User: The target is LigD, the ATP-dependent DNA ligase clustered with Ku protein.

Target sequence: MLEKYRKKRDFKETPEPAPGNSKKDLDKPIFVIQKHDASTLHYDFRLEIDGVLKSWAVPKEPPSKAGIKRLAIQTEDHPLEYADFEGEIPEGHYGAGKVEIWDKGTFKLKKFEEKEIIFTLDGEKLQGGYVMIKTKFGKEGKGWLLFKKKAE

Starting minibinder: QKKEVFELDQFVGDDTVTIKMELTDNSLKLKVKLKKKNGDIKEFSFEAEANSKKEALEKGKKFLKDQFKKKGYKKSEALQIAVFFEEVMQ

Predicted complex (target, then binder):
């Protein structure tokens, strides 16, 4: 379930949390958006689904307006403990650079299918309806189109 | 005059590309911001007459493909940027 996360990291040499024995307390699913000042600046968008953080790298923060679409690249699932992570990953390790929380909150999942995810965010910065649609574009077939729904 | 504004953001290798499109009844404007891995920013733009959204997207697609090839991207990368723009903006 978190094998790819473990394979890419050396927990003895980076501050990132190892997958733990954390027990889920399923009140409301969380989301987090982490600004990652790496060699390529990006934002990591994470949604708690089925006990893990489903994760995407986004070139800019998820949009606050309709009419803006971003190609988001799905990355490995992350442990829930990562939602609170801020810190510096040293040079020479996967994802070296500074990580800080840009937005966080809860979300309501409306649809979760192989090629389409629909949800409503309730964050400190971002609120409202969002869509992610799987595309053939993006590296290694991991591309999704991320955009905000127009207000009703 | 109706004015529609769109934005598409994507990764291309280690670089990032923002394409902003303004479309009116008879014109297309594209502004492209290319942020290189090293932090360098290159901006370039395109304007053309277009009498439909379809024509605008076709002209924009051609411009993007040609420009990214000129900027040293592989033919496959330039084509993907152009096709993705056309498909997503429809």
């Amino acid at each position: 379930m978190l094998e790819k996360y473990r394979k890419k990291r050396d927990f003895k040499e980076t501050p990132e949390p190892a997958p733990g024995n954390s027990k889920k307390d399923l009140d409301k699913p969380i989301f987090v958006i982490q600004k990652h000042d790496a060699s390529t600046l990006h934002y990591d968008f994470r949604l708690e689904i089925d006990g893990v953080l489903k994760s995407w790298a986004v070139p800019k923060e998820p949009p606050s307006k309709a009419g803006i679409k971003r190609l988001a690249i799905q990355t490995e699932d992350h442990p829930l403990e990562y939602a609170d992570f801020e810190g510096e990953i040293p040079e020479g390790h996967y994802g070296a650079g500074k990580v800080e929380i840009w937005d966080k909150g809860t979300f309501k999942l409306k649809k979760f299918e192989e090629k389409e995810i629909i949800f409503t965010l309730d964050g400190e910065k971002l609120q409202g309806g969002y869509v992610m649609i799987k595309t053939k574009f993006g590296k290694e077939g991991k591309g999704w189109l991320l955009f905000k729904k127009k207000a009703e | 005059q109706k004015k529609e504004v769109f934005e598409l953001d994507q990764f291309v290798g280690d670089d990032t590309v923002t394409i902003k499109m303004e479309l009116t009844d008879n014109s297309l404007k594209l502004k492209v911001k290319l942020k290189k891995k090293n932090g360098d920013i290159k901006e370039f733009s395109f304007e053309a007459e277009a009498n439909s959204k379809k024509e605008a997207l076709e002209k924009g697609k051609k411009f993007l493909k040609d420009q990214f090839k000129k900027k040293g991207y592989k033919k496959s990368e330039a084509l993907q940027i152009a096709v993705f723009f056309e498909e997503v903006m429809q």

Advisor: All structures and outcomes here are computational predictions, with nothing measured by experiment.

User: If the starting binder takes Glu7 to Tyr, Phe11 to Ile and Phe84 to Tyr, does it lose grip?

Advisor: Yes, its predicted grip loosens sharply, with no reliable placement on the target. Originally, Glu7 in the binder's first strand forms salt bridges with target Lys60 and Arg70, Phe11 nestles among target Thr40, His42, Ala57, Val58, Pro59 and Ile73, and helical Phe84 meets target Leu71, Phe137 and Leu145. Any of the three replacements could be responsible. The starting design remains the template.

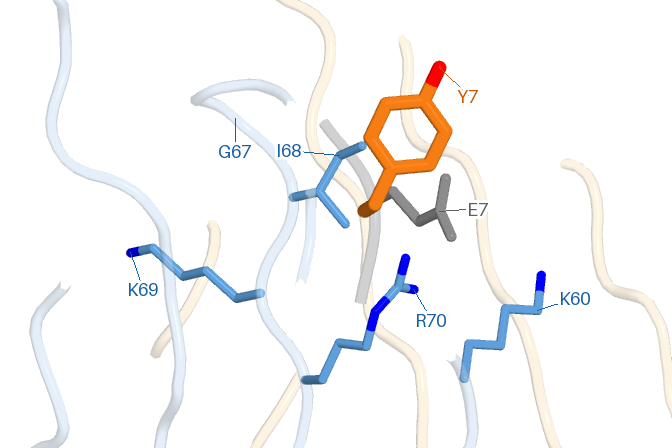
Glu7 to Tyr on the template's pose near target Lys60 and Arg70, with old side chains gray, new ones orange and target residues blue. Here and below, any dashes link polar atoms that lie close in one sampled model; the discussion ignores those that don't recur across predictions.

User: What do Phe6 to Met and Val88 to Ala do to affinity?

Advisor: They raise predicted affinity. In the first strand, Phe6 only grazes target Gly67, whereas flexible Met6 lies against target Lys69. In the second helix, Ala88 gives up valine's contact with target Leu145 but keeps the backbone hydrogen bond to Lys69. Their contributions cannot be separated, and both enter the template.

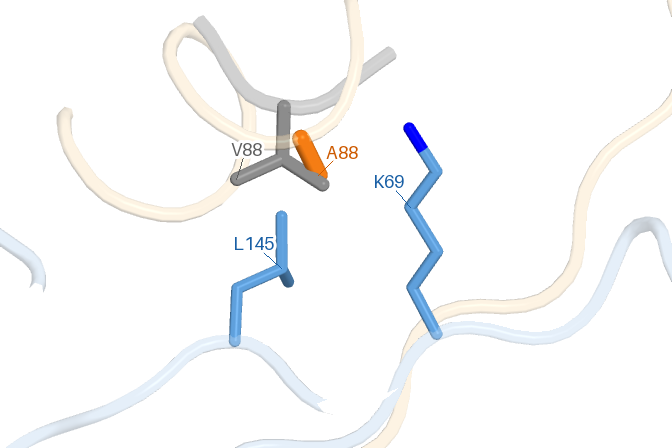
Val88 to Ala beside target Lys69 and Leu145.

User: In the model, does Asp9 to Leu tighten or loosen the complex?

Advisor: It greatly loosens the modelled complex, leaving no dependable binding position. Binder Asp9 makes salt bridges to target Lys60 and Arg70, while its backbone pairs with target Lys69 and Leu71. Leucine offers no charge to those basic side chains, which probably contributes. This lone replacement shows how much rests on position 9, and the template keeps aspartate.

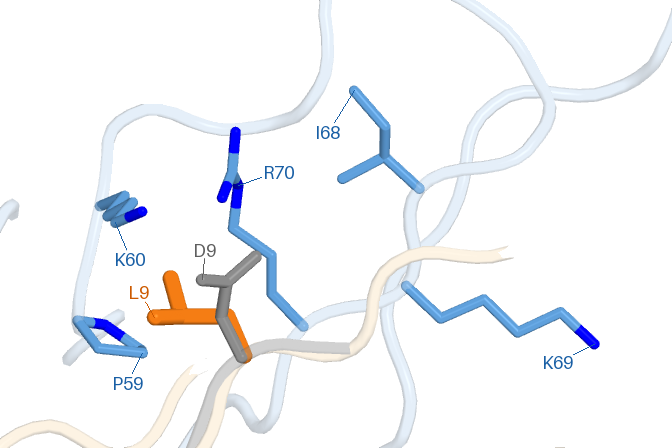
Asp9 to Leu on the template's pose, near target Lys60 and Arg70.

User: Do Phe11 to Asp and Glu87 to Tyr sacrifice binding strength?

Advisor: Yes, much predicted strength is sacrificed, and the candidate finds no convincing fit. Aspartate puts a small, charged group where the binder's ring fills a largely nonpolar pocket around target Ala57, Val58 and Pro59. In the template's second helix, Glu87 touches target Thr135 and hydrogen-bonds to the backbone of target Lys136. Losing the ring seems the likelier cause, but neither replacement is isolated or kept.

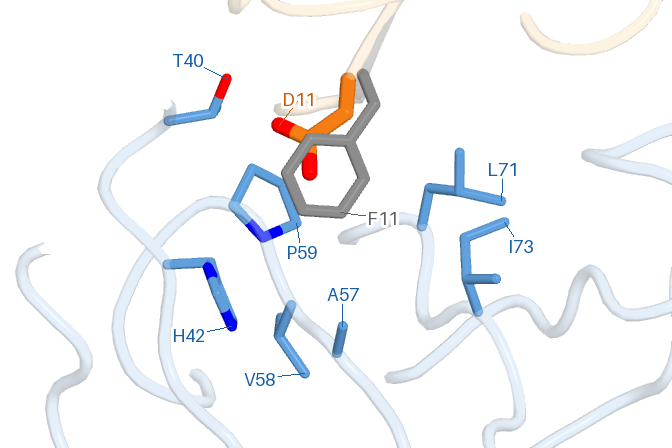
Phe11 to Asp on the template's pose, among target His42, Val58, Pro59 and Ile73.

User: Would Asp9 to Ser with Phe11 to Val weaken the binder's hold?

Advisor: Yes, its computed hold is far weaker, with no trustworthy arrangement of the complex. Serine cannot reproduce the salt bridges to target Lys60 and Arg70, and valine, though nonpolar, would fill much less of the pocket than phenylalanine. Either loss might suffice, and the template stands.

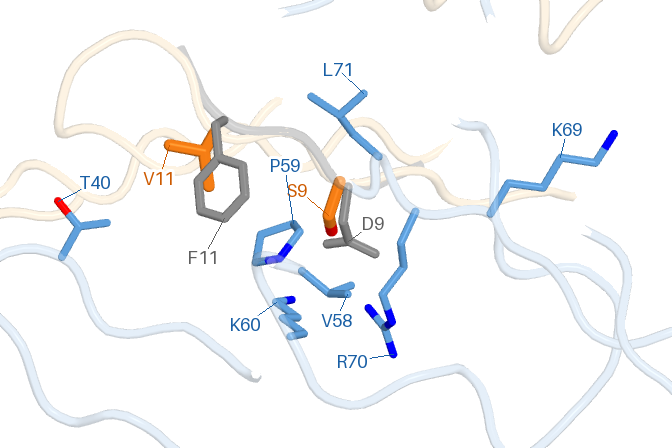
Asp9 to Ser and Phe11 to Val on the template's pose, near target Val58, Lys60 and Arg70.

User: How does Glu87 to Met affect affinity?

Advisor: It leaves predicted affinity about the same. Binder Met87 keeps the contact with target Thr135 and trades the interactions with target Lys136, including the hydrogen bond, for packing against target Phe137. The new nonpolar contact may offset the lost polar one. The template retains Glu87.

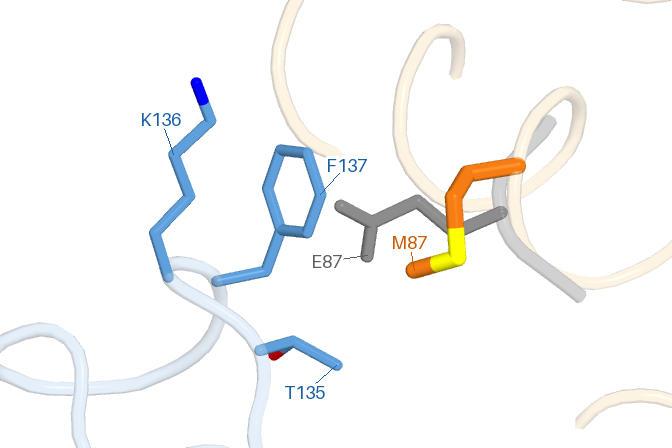
Glu87 to Met beside target Thr135, Lys136 and Phe137.

User: Do Glu7 to His and Thr16 to Ile make the modelled complex tighter or looser?

Advisor: They make it looser in the prediction. Binder His7 preserves the backbone hydrogen bonds to target Gly67 and Lys69 and the contact with target Ile68, but both salt bridges disappear. In the second strand, Ile16 rests on target Thr40 and Pro59, which threonine only brushes, while binder Phe11 loses touch with Thr40. The lost charge plausibly outweighs the added packing. Neither replacement is kept.

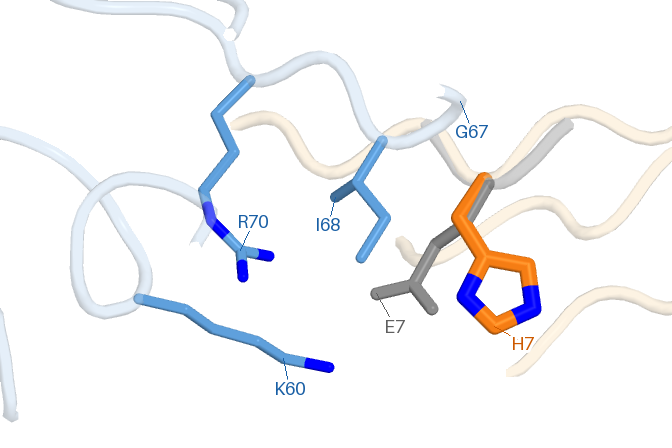
Glu7 to His near target Lys60, Gly67, Ile68 and Arg70.

User: Is binding strength given up with Asp9 to Glu and Glu87 to Trp?

Advisor: Yes, predicted strength falls steeply, and no credible docking emerges. Glutamate keeps the charge facing target Lys60 and Arg70 but is one carbon longer, so the site may demand aspartate's exact reach. Alternatively, bulky tryptophan may fit poorly by target Thr135 and Lys136. The template is unchanged.

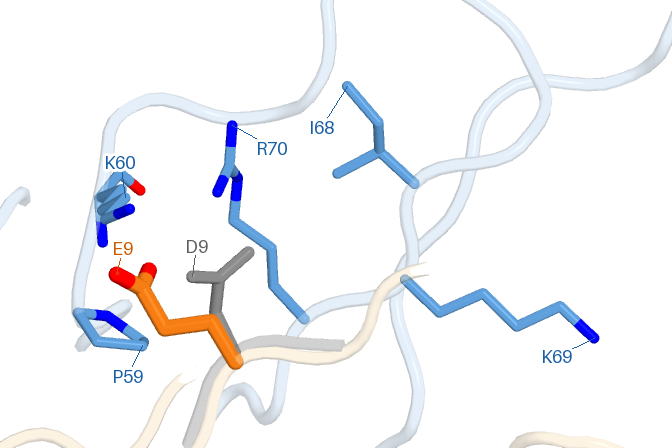
Asp9 to Glu on the template's pose, near target Lys60 and Arg70.

User: Would a candidate with Glu7 to Asn, Phe11 to Ile and Gln80 to Phe lose grip?

Advisor: Yes, its predicted grip loosens, and it sits differently on the target. Binder Asn7 makes no lasting contact, and Ile11 leaves the pocket for a backbone hydrogen bond with target Gly138. In the second helix, Phe80 packs widely, including against target Leu71, Phe137 and Trp144, where glutamine makes only glancing contacts. That apparently cannot make up for the displaced strand, and the template stays.

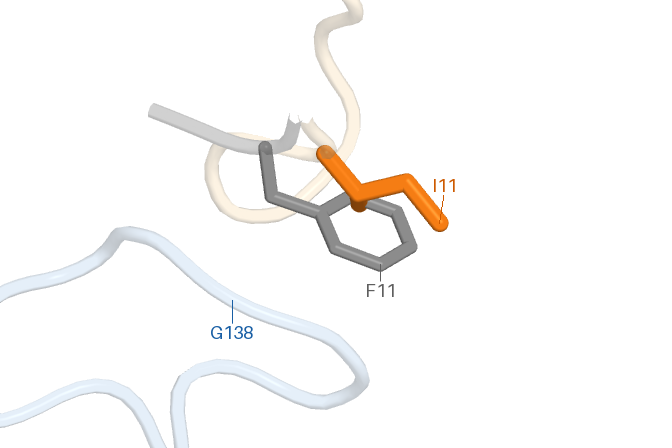
Phe11 to Ile near target Gly138, with the template superimposed on the candidate.

User: What happens to affinity with Lys37 to Arg, Phe84 to Ser and Glu87 to Met?

Advisor: Predicted affinity rises. In a binder loop, Arg37 settles against target Ser39, which lysine hardly reaches. Ser84 sheds most of the ring's packing on target Leu71, Thr135 and Leu145, while Met87 keeps Thr135 and exchanges target Lys136 for Leu145. Binder Gln80 also gains a hydrogen bond to the backbone of target Gly138, and binder Ala88 reaches Leu145. Removing the ring may let the helix seat better, but no single replacement can take the credit. All three join the template.

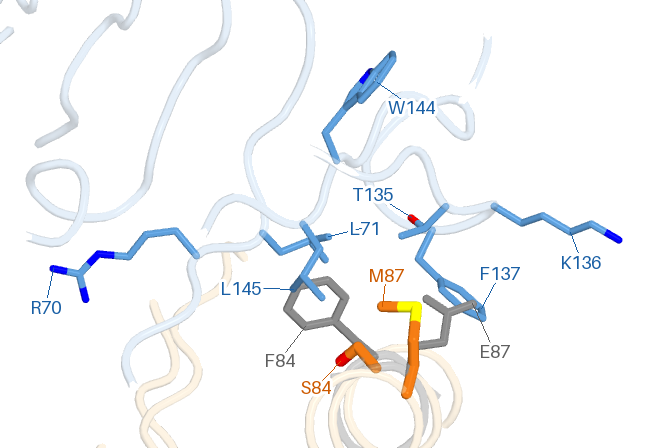
Phe84 to Ser and Glu87 to Met near target Leu71, Thr135 and Leu145.

User: In the model, do Leu8 to Val and Gln80 to Leu tighten or loosen the complex?

Advisor: They loosen the modelled complex severely, leaving its arrangement uncertain. Binder Leu8 leans on target Lys69, which shorter valine may reach less well. Binder Gln80 touches target Phe137 and hydrogen-bonds to the backbone of target Gly138, a bond leucine's side chain cannot make. Either could matter, and both are dropped.

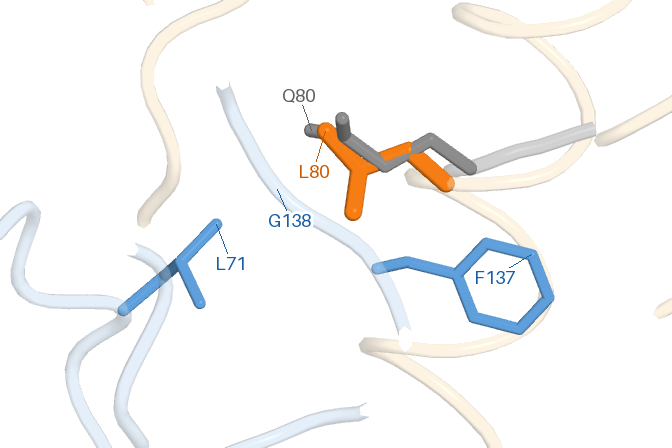
Gln80 to Leu near target Leu71, Phe137 and Gly138.

User: Do Phe11 to Leu and Ala88 to Leu cost binding strength?

Advisor: Yes, the predicted cost is large, and the binder has no reliable placement. Leu11 stays hydrophobic but lacks the flat ring that spans the pocket from target His42 to Ile73. Leu88 may crowd target Lys69 and Leu145, which alanine already contacts. The two effects are entangled, and the template stands.

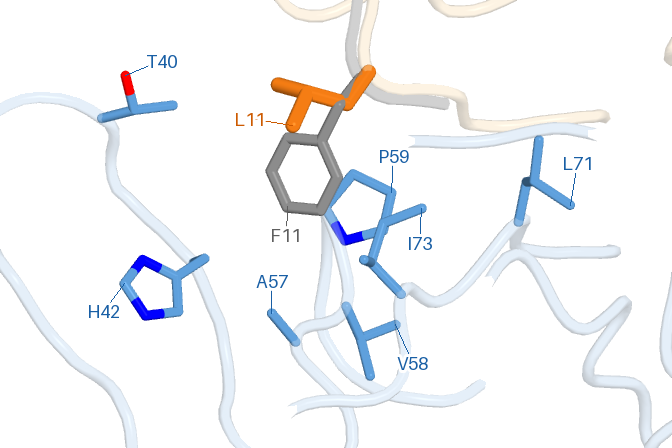
Phe11 to Leu on the template's pose, among target His42, Val58, Pro59 and Ile73.

User: If Val83 to Glu is made, does the binder lose grip?

Advisor: No, its predicted grip tightens. Both side chains pack against target Phe137 from the binder's second helix, so the contacts do not explain the gain. Glutamate might suit the charge of nearby target Lys136, though no salt bridge appears. Glu83 enters the template.

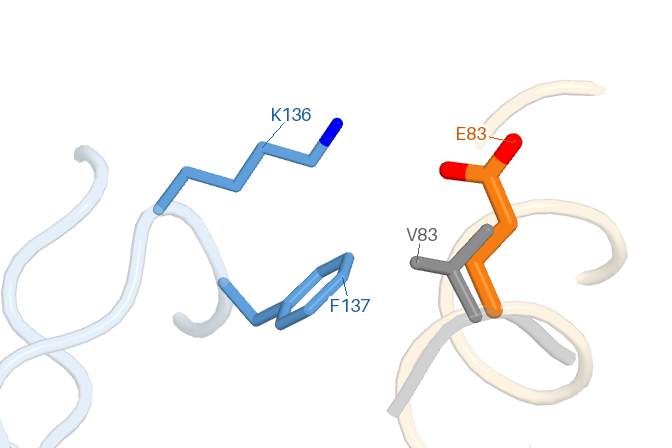
Val83 to Glu beside target Lys136 and Phe137.

User: What do Leu8 to Asp and Thr18 to Glu do to affinity?

Advisor: They greatly reduce predicted affinity. Binder Asp8 swaps packing on target Lys69 for a salt bridge with it, and Glu18 in the second strand turns a hydrogen bond to target Lys60 into another. However, the binder shifts. Despite some new packing, its Glu7 loses the bridge to Lys60, and its Asp9 loses packing on Lys60 and the backbone bond to target Leu71. The added acids may compete with the existing network, and neither is kept.

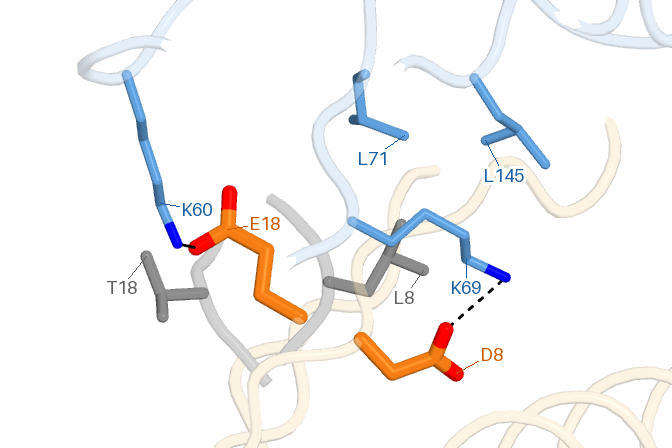
Leu8 to Asp and Thr18 to Glu near target Lys60, Lys69 and Leu71.

User: Is the modelled complex tighter or looser with Leu8 to Val and Asp9 to Gln?

Advisor: It is predicted to be much looser, with no well-defined binding position. Glutamine is longer than aspartate and lacks its charge for target Lys60 and Arg70, while valine may weaken packing on target Lys69. This fits the sensitivity of binder position 9, though Val8 may contribute. The template is retained.

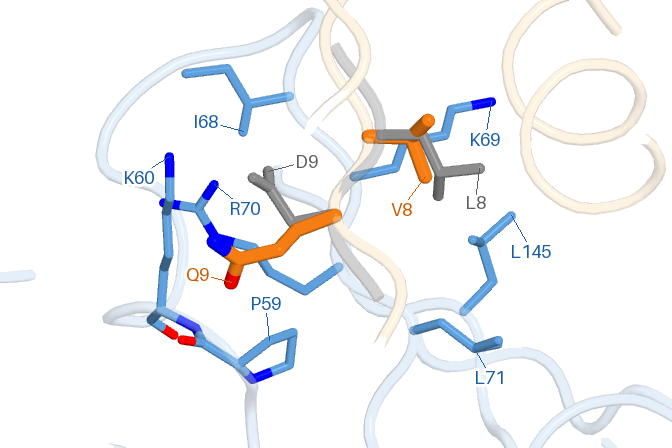
Leu8 to Val and Asp9 to Gln on the template's pose, near target Lys60, Lys69 and Arg70.

User: Which design is best overall?

Advisor: The current template, carrying Met6, Arg37, Glu83, Ser84, Met87 and Ala88. It is predicted to bind far better than the start, with a confidently modelled interface.

Final sequence: QKKEVMELDQFVGDDTVTIKMELTDNSLKLKVKLKKRNGDIKEFSFEAEANSKKEALEKGKKFLKDQFKKKGYKKSEALQIAESFEMAMQ

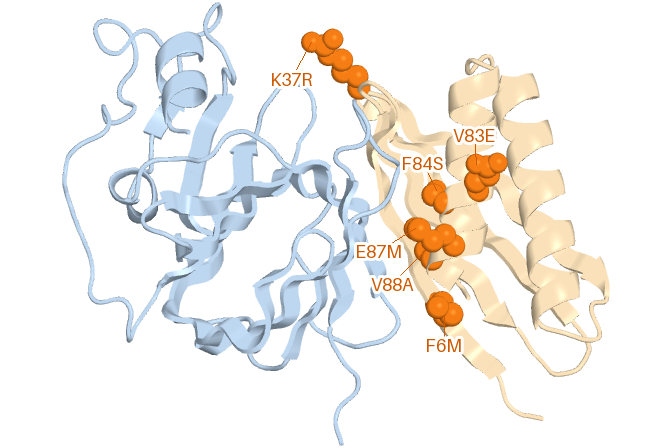
The final complex, with the target pale blue, the binder pale orange and side chains that differ from the start as orange spheres.

User: What does this target want from a binder?

Advisor: The predictions favor a strand that pairs with the target's backbone at Gly67, Lys69 and Leu71, presents Glu7 and Asp9 to target Lys60 and Arg70, and sets Phe11 in the pocket around target Val58 and Pro59. Binder Leu8 and Thr18 support it through target Lys69 and Lys60. Evidence is firmest for Asp9, since positions 7, 8, 11 and 18 change only alongside others.

The binder's helix against target Thr135, Phe137 and Leu145 is more adaptable. There the predictions favor Glu83 and, in combination, Gln80, small residues at 84 and 88, and flexible Met87. They argue against losing either strand acid, lengthening Asp9, shrinking Phe11 or adding acids at 8 and 18 together, and they suggest caution with bulky residues at 87 and 88.